# Reading a nanobody interface on a DUF6966 protein

An exposed arginine projects from a helix of the target, a DUF6966 domain-containing protein from Arthrobacter, one turn from a pair of aspartates. Our nanobody starts out against this patch and the neighboring helix. Nothing here is measured: every structure and outcome is a prediction.

Target: MGKLKWRVLFPWRGNSRARRRVELMTDLSQLNRLLDDCDVRHWPSWASQGLVLLESDEPRGLSHIRRAYGGMGSLNDVILSVRNGHRLAVEDEKAVNDQFRALCSLVYDHTVWLQEDLEGMRLR

Starting nanobody: EVQLVESGGGLVQTGDSLRLSCAASGSIFGVEFMAWFRQAPGKQRELVARVSKNGRTVYADFAKVRFTISRDTAKQTVYLQMSSLRPEDTAVYYCAVVGVPSFYWGQGTQVTVSS

Modelled complex:
Amino acid sequence: MGKLKWRVLFPWRGNSRARRRVELMTDLSQLNRLLDDCDVRHWPSWASQGLVLLESDEPRGLSHIRRAYGGMGSLNDVILSVRNGHRLAVEDEKAVNDQFRALCSLVYDHTVWLQEDLEGMRLR
Amino acid sequence: EVQLVESGGGLVQTGDSLRLSCAASGSIFGVEFMAWFRQAPGKQRELVARVSKNGRTVYADFAKVRFTISRDTAKQTVYLQMSSLRPEDTAVYYCAVVGVPSFYWGQGTQVTVSS
């Protein structure tokens, strides 16, 4: 049976690899825009490179994205604030950070799923 | 559907300036950013600069001082002004138009900087 037959049976619920890949790229694009709008250093360059690698060399793109997580100074440790030199209104800091963390989590989850799928594809 | 044509590359001397152009044919509605990437022999393709649809720019560290990305929205054209060129800038420079899910690449234009 395999993944393709499963996806044909439940097309409207699609857990297809293609859908996950588009979702990752969409969330990463939104994350890139958020970081850029807040004038965050380094991370918009990282996100732009990640988008291009996902398109041209997906395994390397997934590795590039994953390396940003974990450890001190990682992407998910960033706090967006005026005090940290970021461009946003003080009254928006909670909402913007909530959105930022949600996007970071979505990007991470899709990245891990796609990496695990790559490792499992040789069993098919 | 979208085709990109780069121009402006060539052989120049250390210290020279060069302006690259990239014209997009077809609709680029919905695009997130236009960008320049470069690839030197034996190296990975790397971001040089990008300009988002809101006009914000991002540069790689090596490009921040010496290169300027700009666009002409009416002509659907992006430019890279390169100054104080060095031999390590020798690469094929690729234009990209990046939107999700559509990515478009030009054929590349060679820039060679001799000492």
């Amino acid at each position: 049976m395999g993944k393709l037959k499963w996806r044909v049976l439940f097309p409207w619920r699609g857990n297809s690899r293609a859908r996950r890949r588009v979702e990752l790229m969409t969330d990463l694009s939104q994350l890139n825009r958020l970081l850029d709008d807040c004038d965050v250093r380094h991370w918009p360059s990282w996100a732009s490179q990640g988008l291009v690698l996902l398109e041209s060399d997906e395994p390397r793109g997934l590795s590039h994205i994953r390396r940003a997580y974990g450890g001190m100074g990682s992407l998910n440790d960033v706090i967006l604030s005026v005090r940290n030199g970021h461009r946003l209104a003080v009254e928006d800091e909670k909402a913007v950070n909530d959105q930022f963390r949600a996007l970071c989590s979505l990007v991470y989850d899709h990245t891990v799923w796609l990496q695990e799928d790559l490792e499992g594809m040789r069993l098919r | 559907e979208v085709q990109l044509v780069e121009s402006g590359g060539g052989l120049v001397q250390t210290g020279d300036s060069l302006r690259l152009s990239c014209a997009a044919s077809g609709s680029i509605f919905g695009v997130e950013f236009m960008a320049w990437f470069r690839q030197a022999p034996g190296k990975q393709r790397e971001l040089v600069a990008r300009v988002s649809k809101n006009g914000r720019t991002v540069y790689a560290d090596f490009a921040k001082v010496r290169f300027t990305i700009s666009r002409d929205t009416a002509k659907q054209t992006v430019y890279l002004q390169m100054s104080s060129l060095r031999p390590e800038d020798t690469a094929v420079y690729y234009c990209a138009v990046v939107g999700v899910p559509s990515f478009y690449w030009g054929q590349g234009t060679q820039v060679t900087v001799s000492s």

Numbering is sequential along each chain, not by an antibody scheme. Mutations are always in the nanobody, and each mutant is compared with the parent sequence, the best design so far.

## Glu32→Trp, Ser52→Arg, Val100→Leu

Glu32 in CDR1 forms a salt bridge with target Arg33, Ser52 in CDR2 grazes target Asp36, and Val100 in CDR3 rests on target Met25. Is this set positive, negative or null for predicted affinity?

Negative, most likely. No reliable pose emerges. Tryptophan cannot keep the salt bridge, but any of these larger residues could be responsible.

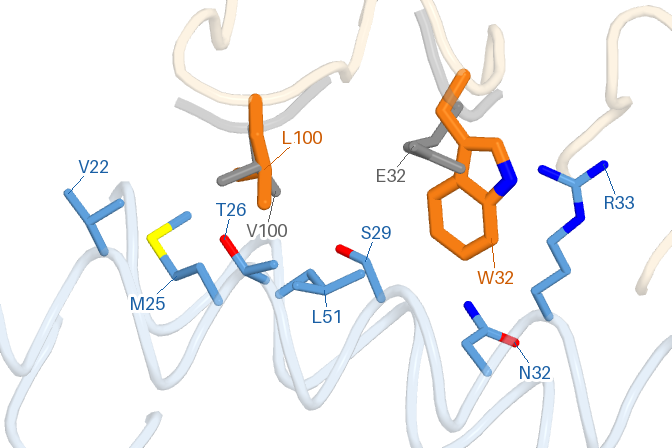
Val100→Leu and Glu32→Trp near target Met25 and Arg33, with old side chains gray, new ones orange and target residues blue. Each close-up shows one of several predicted models, with close polar atoms joined by dashes; the text goes by what most predictions agree on, which may be fewer bonds.

## Phe33→Gln, Asn54→Gly, Val58→Lys

Phe33 in CDR1 lies against target Ser48. In CDR2, Asn54 brushes target Asp37 and Val58 covers target Pro44 and Ser45. Do these mutations tighten or loosen the modelled complex?

They loosen it, leaving the docking uncertain. Replacing two nonpolar contacts with polar side chains may be costly.

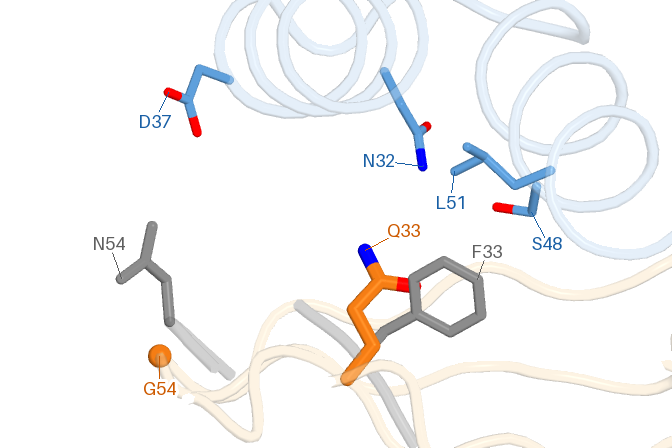
Phe33→Gln and Asn54→Gly near target Ser48 and Asp37.

## Arg56→Asn, Thr57→Pro, Val98→Tyr

Arg56 in CDR2 leans on target Asp36 and pairs with Asp37, close to Arg87. Thr57 and CDR3's Val98 make no lasting contact. Is this a gain-of-affinity combination?

No, predicted affinity falls, and the placement is unreliable. Lost charge pairing or a backbone constrained by proline could explain it.

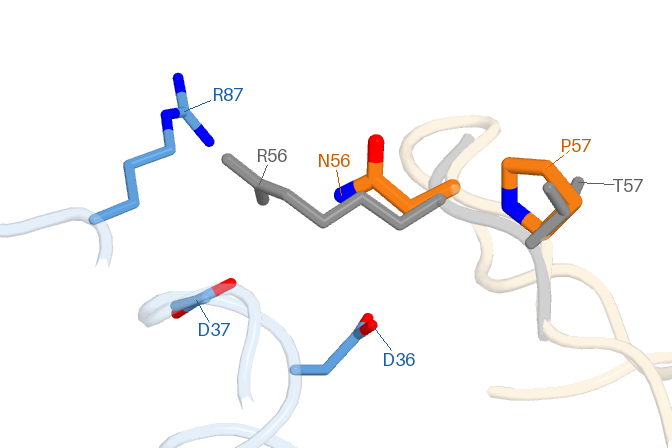
Arg56→Asn and Thr57→Pro near target Asp36, Asp37 and Arg87.

## Glu32→Asp

Glu32 pairs with target Arg33. Would shortening it by one carbon help or hurt?

Help, the model says. Asp32 keeps the salt bridge and adds a hydrogen bond to target Ser29, while Val100 gains packing on target Ser29 and Leu51. The shorter acid probably lets the loops sit closer. This mutant becomes the parent sequence.

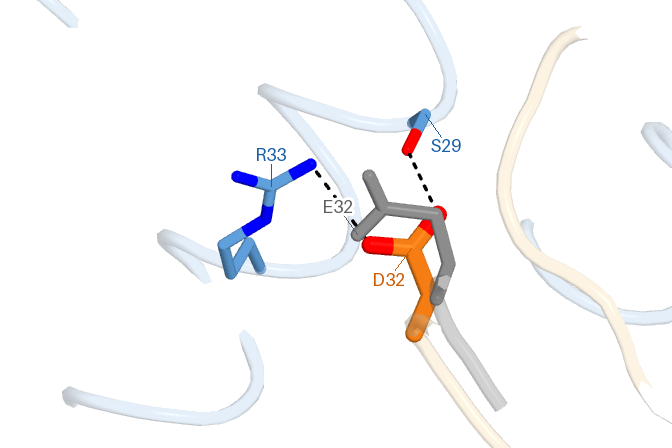
Glu32→Asp beside target Ser29 and Arg33.

## Phe33→Thr, Ser52→Pro, Phe103→Arg

Phe33 touches target Ser48, and Ser52 now hydrogen-bonds to target Asp36. Phe103 in CDR3 spans target Met25, Leu51, Val52 and Glu55. Where does this mutant stand relative to the parent sequence?

Far behind in predicted binding, with no dependable pose. Two aromatic rings and a hydroxyl disappear together, and arginine probably suits the largely hydrophobic patch poorly.

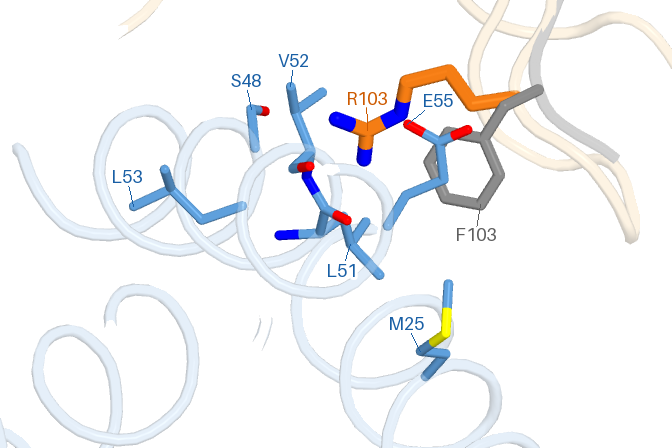
Phe103→Arg near target Met25, Leu51, Val52 and Glu55.

## Phe103→Ile

Phe103 covers that same patch, from target Met25 to Glu55. How would you rate isoleucine here?

Negative for predicted affinity. Ile103 still reaches target Val52 and Glu55 but loses Met25 and Leu51. Hydrophobicity alone seems insufficient without the ring's reach.

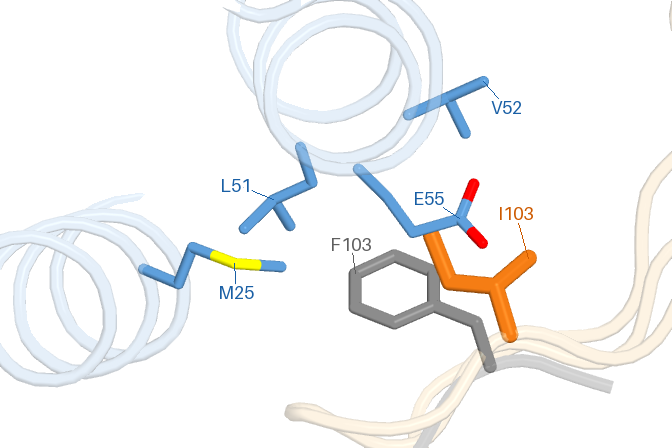
Phe103→Ile beside target Met25, Leu51, Val52 and Glu55.

## Val58→Asp

Val58 sits on target Pro44 and Ser45. Does an acid here tighten or loosen the complex?

Neither; the modelled complex is about as stable. Asp58 lies near the like-charged target Asp36, which loses its contacts with Ser52 and Arg56. Nanobody Arg50 picks up target Pro44, perhaps compensating. The parent sequence keeps valine.

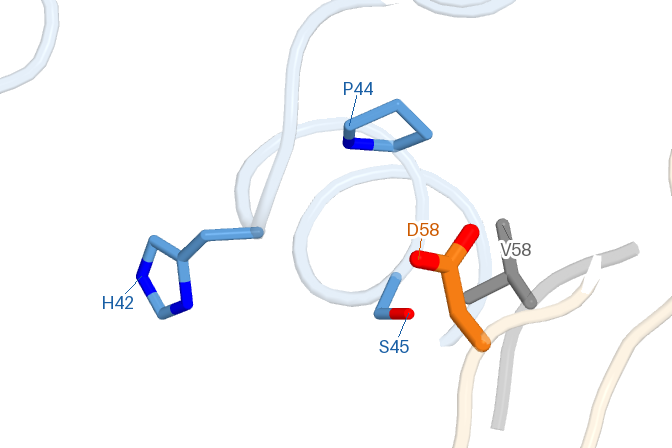
Val58→Asp near target His42, Pro44 and Ser45.

## Phe33→Leu

Phe33 rests against target Ser48. Is leucine a gain-of-affinity substitution?

No, predicted affinity drops sharply, and no convincing pose remains. The modest original contact does not explain so large an effect; the ring may also support the nanobody's own loops.

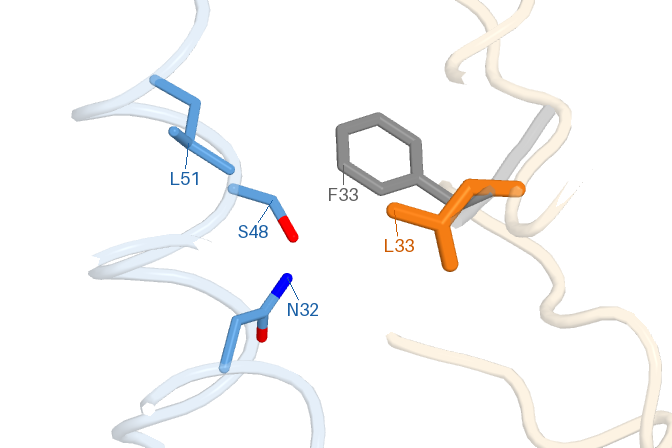
Phe33→Leu near target Asn32, Ser48 and Leu51.

## Lys53→Tyr, Arg56→Asn, Val98→Tyr

Lys53 in CDR2 sits near the like-charged target Arg33, Arg56 leans on target Asp36, and Val98 skims target Val52. Would these mutations help or hurt?

Hurt, badly, in the prediction, with the docking unresolved. Any relief from repulsion may be outweighed by removing two positive charges near the target's aspartates, or by the added bulk.

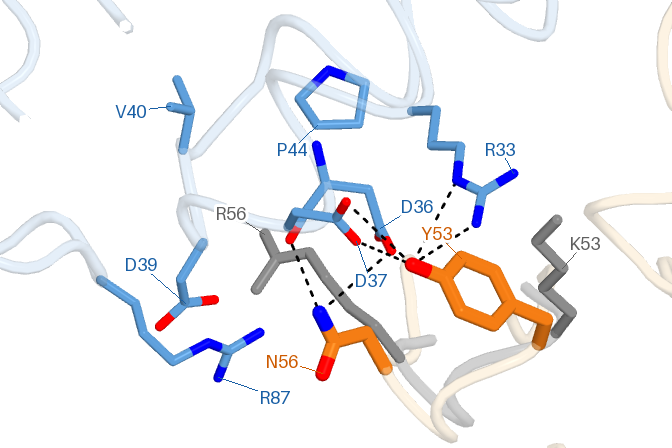
Arg56→Asn and Lys53→Tyr near target Arg33, Asp36 and Asp37.

## Arg50→Phe, Lys53→Asp, Val100→His

Arg50 in CDR2 forms a salt bridge with target Asp36 and a hydrogen bond with Ser48. Lys53 neighbors target Arg33, and Val100 contacts target Met25, Ser29 and Leu51. Where does this mutant stand?

Far behind the parent sequence in computed binding, without a trustworthy pose. Phenylalanine can make neither of Arg50's polar bonds, a plausible but unisolated cause.

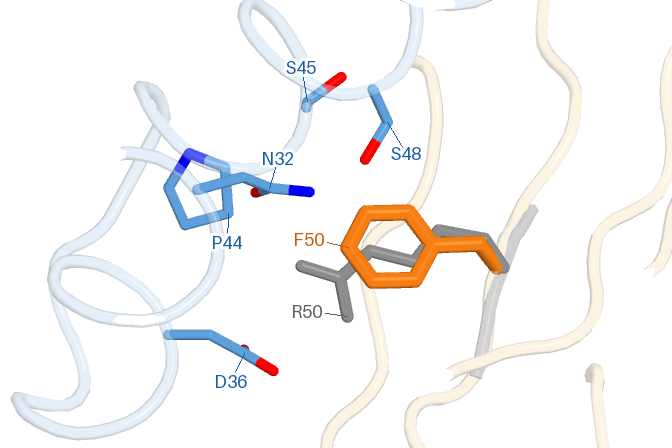
Arg50→Phe near target Asp36 and Ser48.

## Asn54→Arg, Val58→Asp, Val98→Phe

Asn54 hydrogen-bonds to target Asp37, Val58 covers target Pro44 and Ser45, and Val98 only skims target Val52. Positive, negative or null?

Strongly positive for predicted affinity, and the pose shifts. Arg54 pairs with target Asp39, hydrogen-bonds to the Asp36 backbone and lies against Arg87 despite their like charges. Phe98 packs against target Ser48, Leu51 and Val52, while Asp58 hardly touches Ser45. Phe33 moves from target Ser48 to Asn32.

Since Val58→Asp alone was neutral, the gain probably comes from Arg54, Phe98 or both. All three mutations enter the parent sequence.

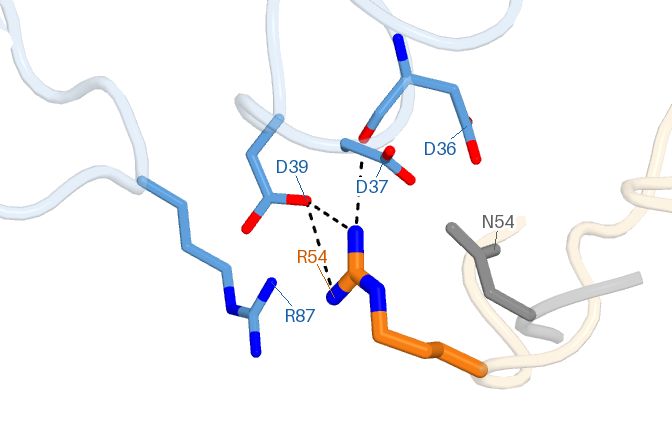
Asn54→Arg beside target Asp36, Asp37, Asp39 and Arg87.

## Arg56→Val, Phe98→Tyr, Val100→Trp

Arg56 now pairs with target Asp36 and Asp39. Phe98 lies on target Ser48, Leu51 and Val52, and Val100 on target Ser29, Gln30 and Arg33. Does the modelled complex tighten or loosen?

It loosens greatly, and the pose becomes uncertain. Valine cannot form salt bridges, and the extra hydroxyl and bulky tryptophan may crowd CDR3.

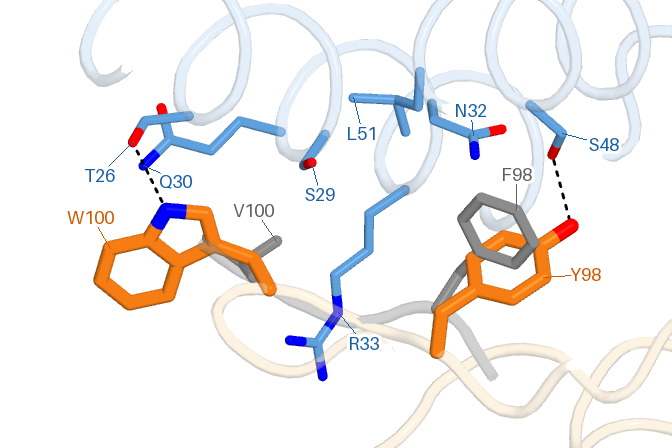
Val100→Trp and Phe98→Tyr near target Ser29, Arg33, Ser48 and Leu51.

## Asp58→His, Phe98→Ser, Gly99→Lys

Asp58 grazes target Ser45, Phe98 packs on target Ser48, Leu51 and Val52, and Gly99 brushes target Ser29. Is this a gain-of-affinity combination?

No, predicted affinity falls steeply. His58 hydrogen-bonds to target Ser45, but Ser98 scarcely reaches Leu51 and Lys99 finds no steady partner. Phe33 slips back to target Ser48. Losing Phe98's packing is a likely contributor, though not separable from the other changes.

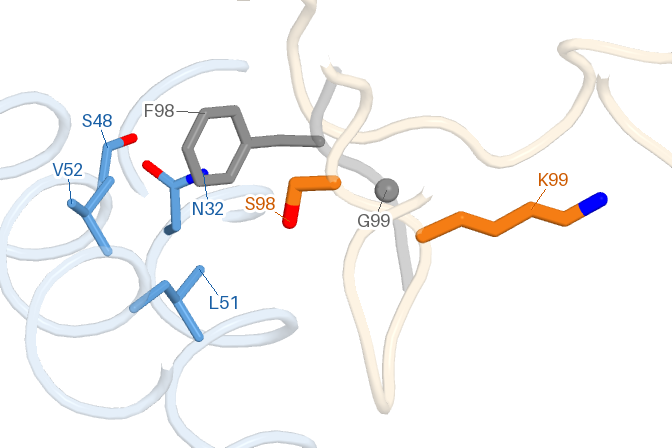
Phe98→Ser and Gly99→Lys near target Ser48, Leu51 and Val52.

## Gly30→Tyr, Arg54→Ala, Val100→Thr

The backbone of CDR1's Gly30 hydrogen-bonds to target Arg33. Arg54 engages target Asp36, Asp39 and Arg87, and Val100 touches target Ser29, Gln30 and Arg33. Help or hurt?

Hurt, by a wide predicted margin. Tyr30 packs on target Arg33 and Thr100 hydrogen-bonds to Ser29 and Arg33, but Ala54 holds nothing, and Phe33 leaves target Asn32 and Asp36. The new contacts apparently cannot repay those losses.

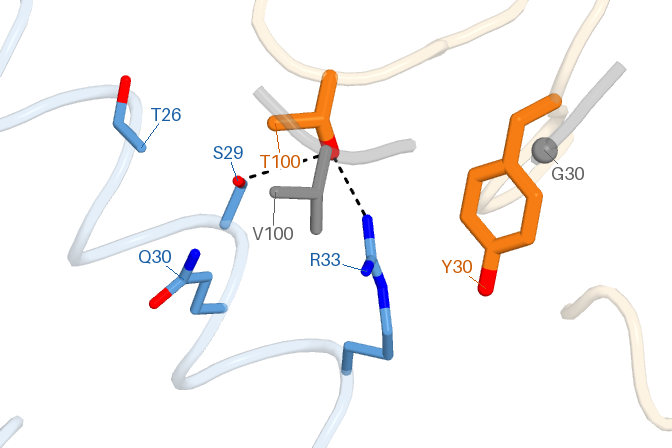
Val100→Thr and Gly30→Tyr beside target Ser29, Gln30 and Arg33.

## Asp32→Thr, Arg54→Phe, Gly99→Asn

Asp32 pairs with target Arg33, Arg54 bridges to target Asp39 while lying against Arg87, and Gly99 brushes target Ser29. Where does this mutant stand?

Ahead of the parent sequence in predicted binding. Phe54 packs on target Asp39 and Arg87, Thr32 only grazes Arg33 and Asp36, and Asn99 has no stable contact. Framework Gln44 gains target Ser56 and Asp57, and Arg50 bonds to the target's Val40 backbone.

A ring may suit Arg87 by offering a flat surface without repulsion, although no mutant isolates this. All three mutations are carried forward.

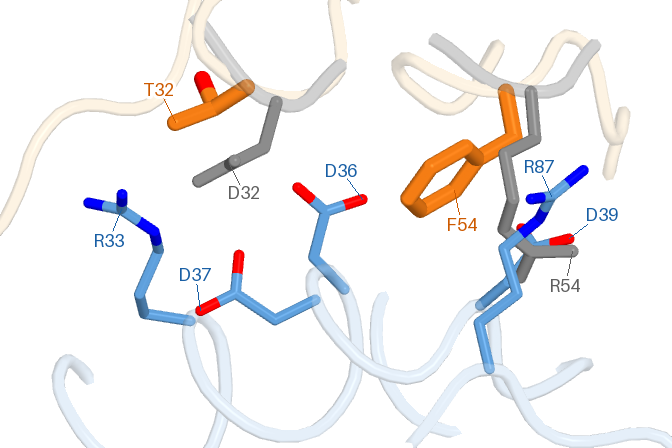
Arg54→Phe and Asp32→Thr near target Arg33, Asp39 and Arg87.

## Phe54→Arg, Arg56→Asn, Pro101→Val

Phe54 covers target Asp39 and Arg87. Arg56 grips target Asp39 through both side chain and backbone and lies against Arg41, while CDR3's Pro101 skims target Ser29. How would you rate this set?

Strongly negative for predicted affinity, with no reliable pose. Arginine was accommodated at 54 earlier, so suspicion falls more on losing Arg56's bonds or proline's rigidity.

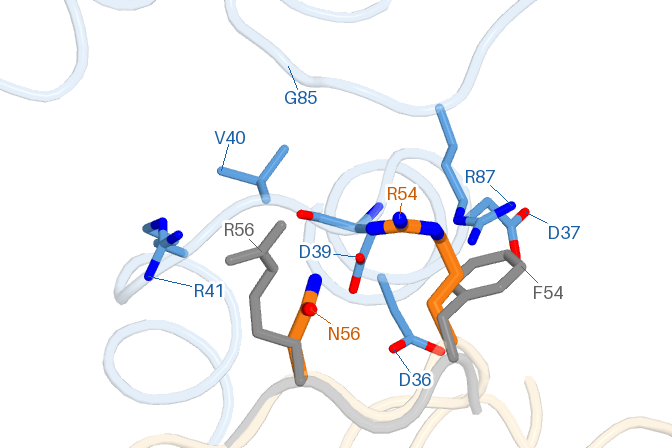
Phe54→Arg and Arg56→Asn near target Asp39, Arg41 and Arg87.

## Asp58→His

Asp58 now hydrogen-bonds to the backbone of target His42. Does histidine tighten or loosen the modelled complex?

It loosens it severely, and the docking becomes doubtful. A compact carboxylate probably accepts that backbone bond better than a bulkier ring. Aspartate was neutral when first tried, so its value seems to depend on the pose.

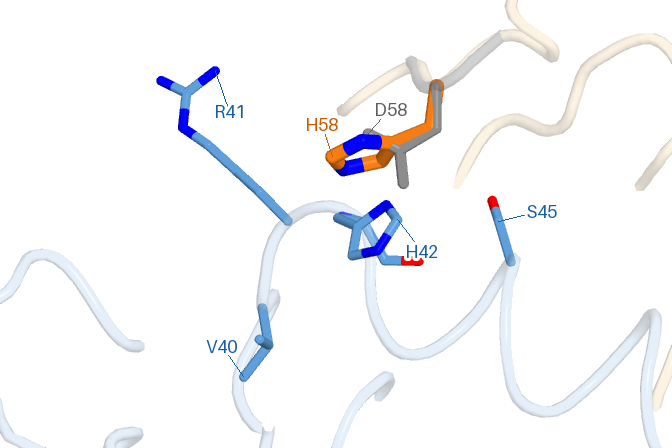
Asp58→His near target Arg41, His42 and Ser45.

## What this target wants

The best design carries Glu32→Thr, Asn54→Phe, Val58→Asp, Val98→Phe and Gly99→Asn. It has a confidently modelled interface and far better predicted binding than the start.

Final nanobody: EVQLVESGGGLVQTGDSLRLSCAASGSIFGVTFMAWFRQAPGKQRELVARVSKFGRTDYADFAKVRFTISRDTAKQTVYLQMSSLRPEDTAVYYCAVFNVPSFYWGQGTQVTVSS

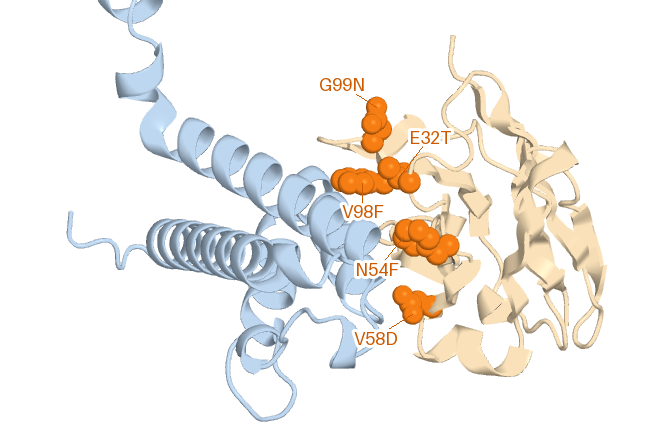
The whole final complex, with the target pale blue, the nanobody pale orange and side chains that differ from the start as orange spheres.

The predictions favor aromatic rings against the target's helices: Phe33 on Asn32 and Asp36, Phe98 on Ser29, Asn32, Arg33 and Leu51, and Phe103 on Ser48, Leu51 and Val52. Single mutations support the rings at 33 and 103; the evidence for 98 comes from combinations. Framework Phe37 and Trp105 also cover target Val52.

In CDR2, they favor Arg50 and Arg56 facing target Asp36 and Asp39, though neither was tested alone. Position 54 appears to need a side chain large enough to reach target Arg87, and position 58 suits aspartate beside the target's His42 backbone. Position 32 does well with a short side chain, and its salt bridge appears dispensable.

The predictions argue against aliphatic replacements for Phe33 or Phe103 and histidine at 58. Less directly, they discourage removing the arginines at 50 and 56, placing tyrosine or serine at 98, or enlarging Val100.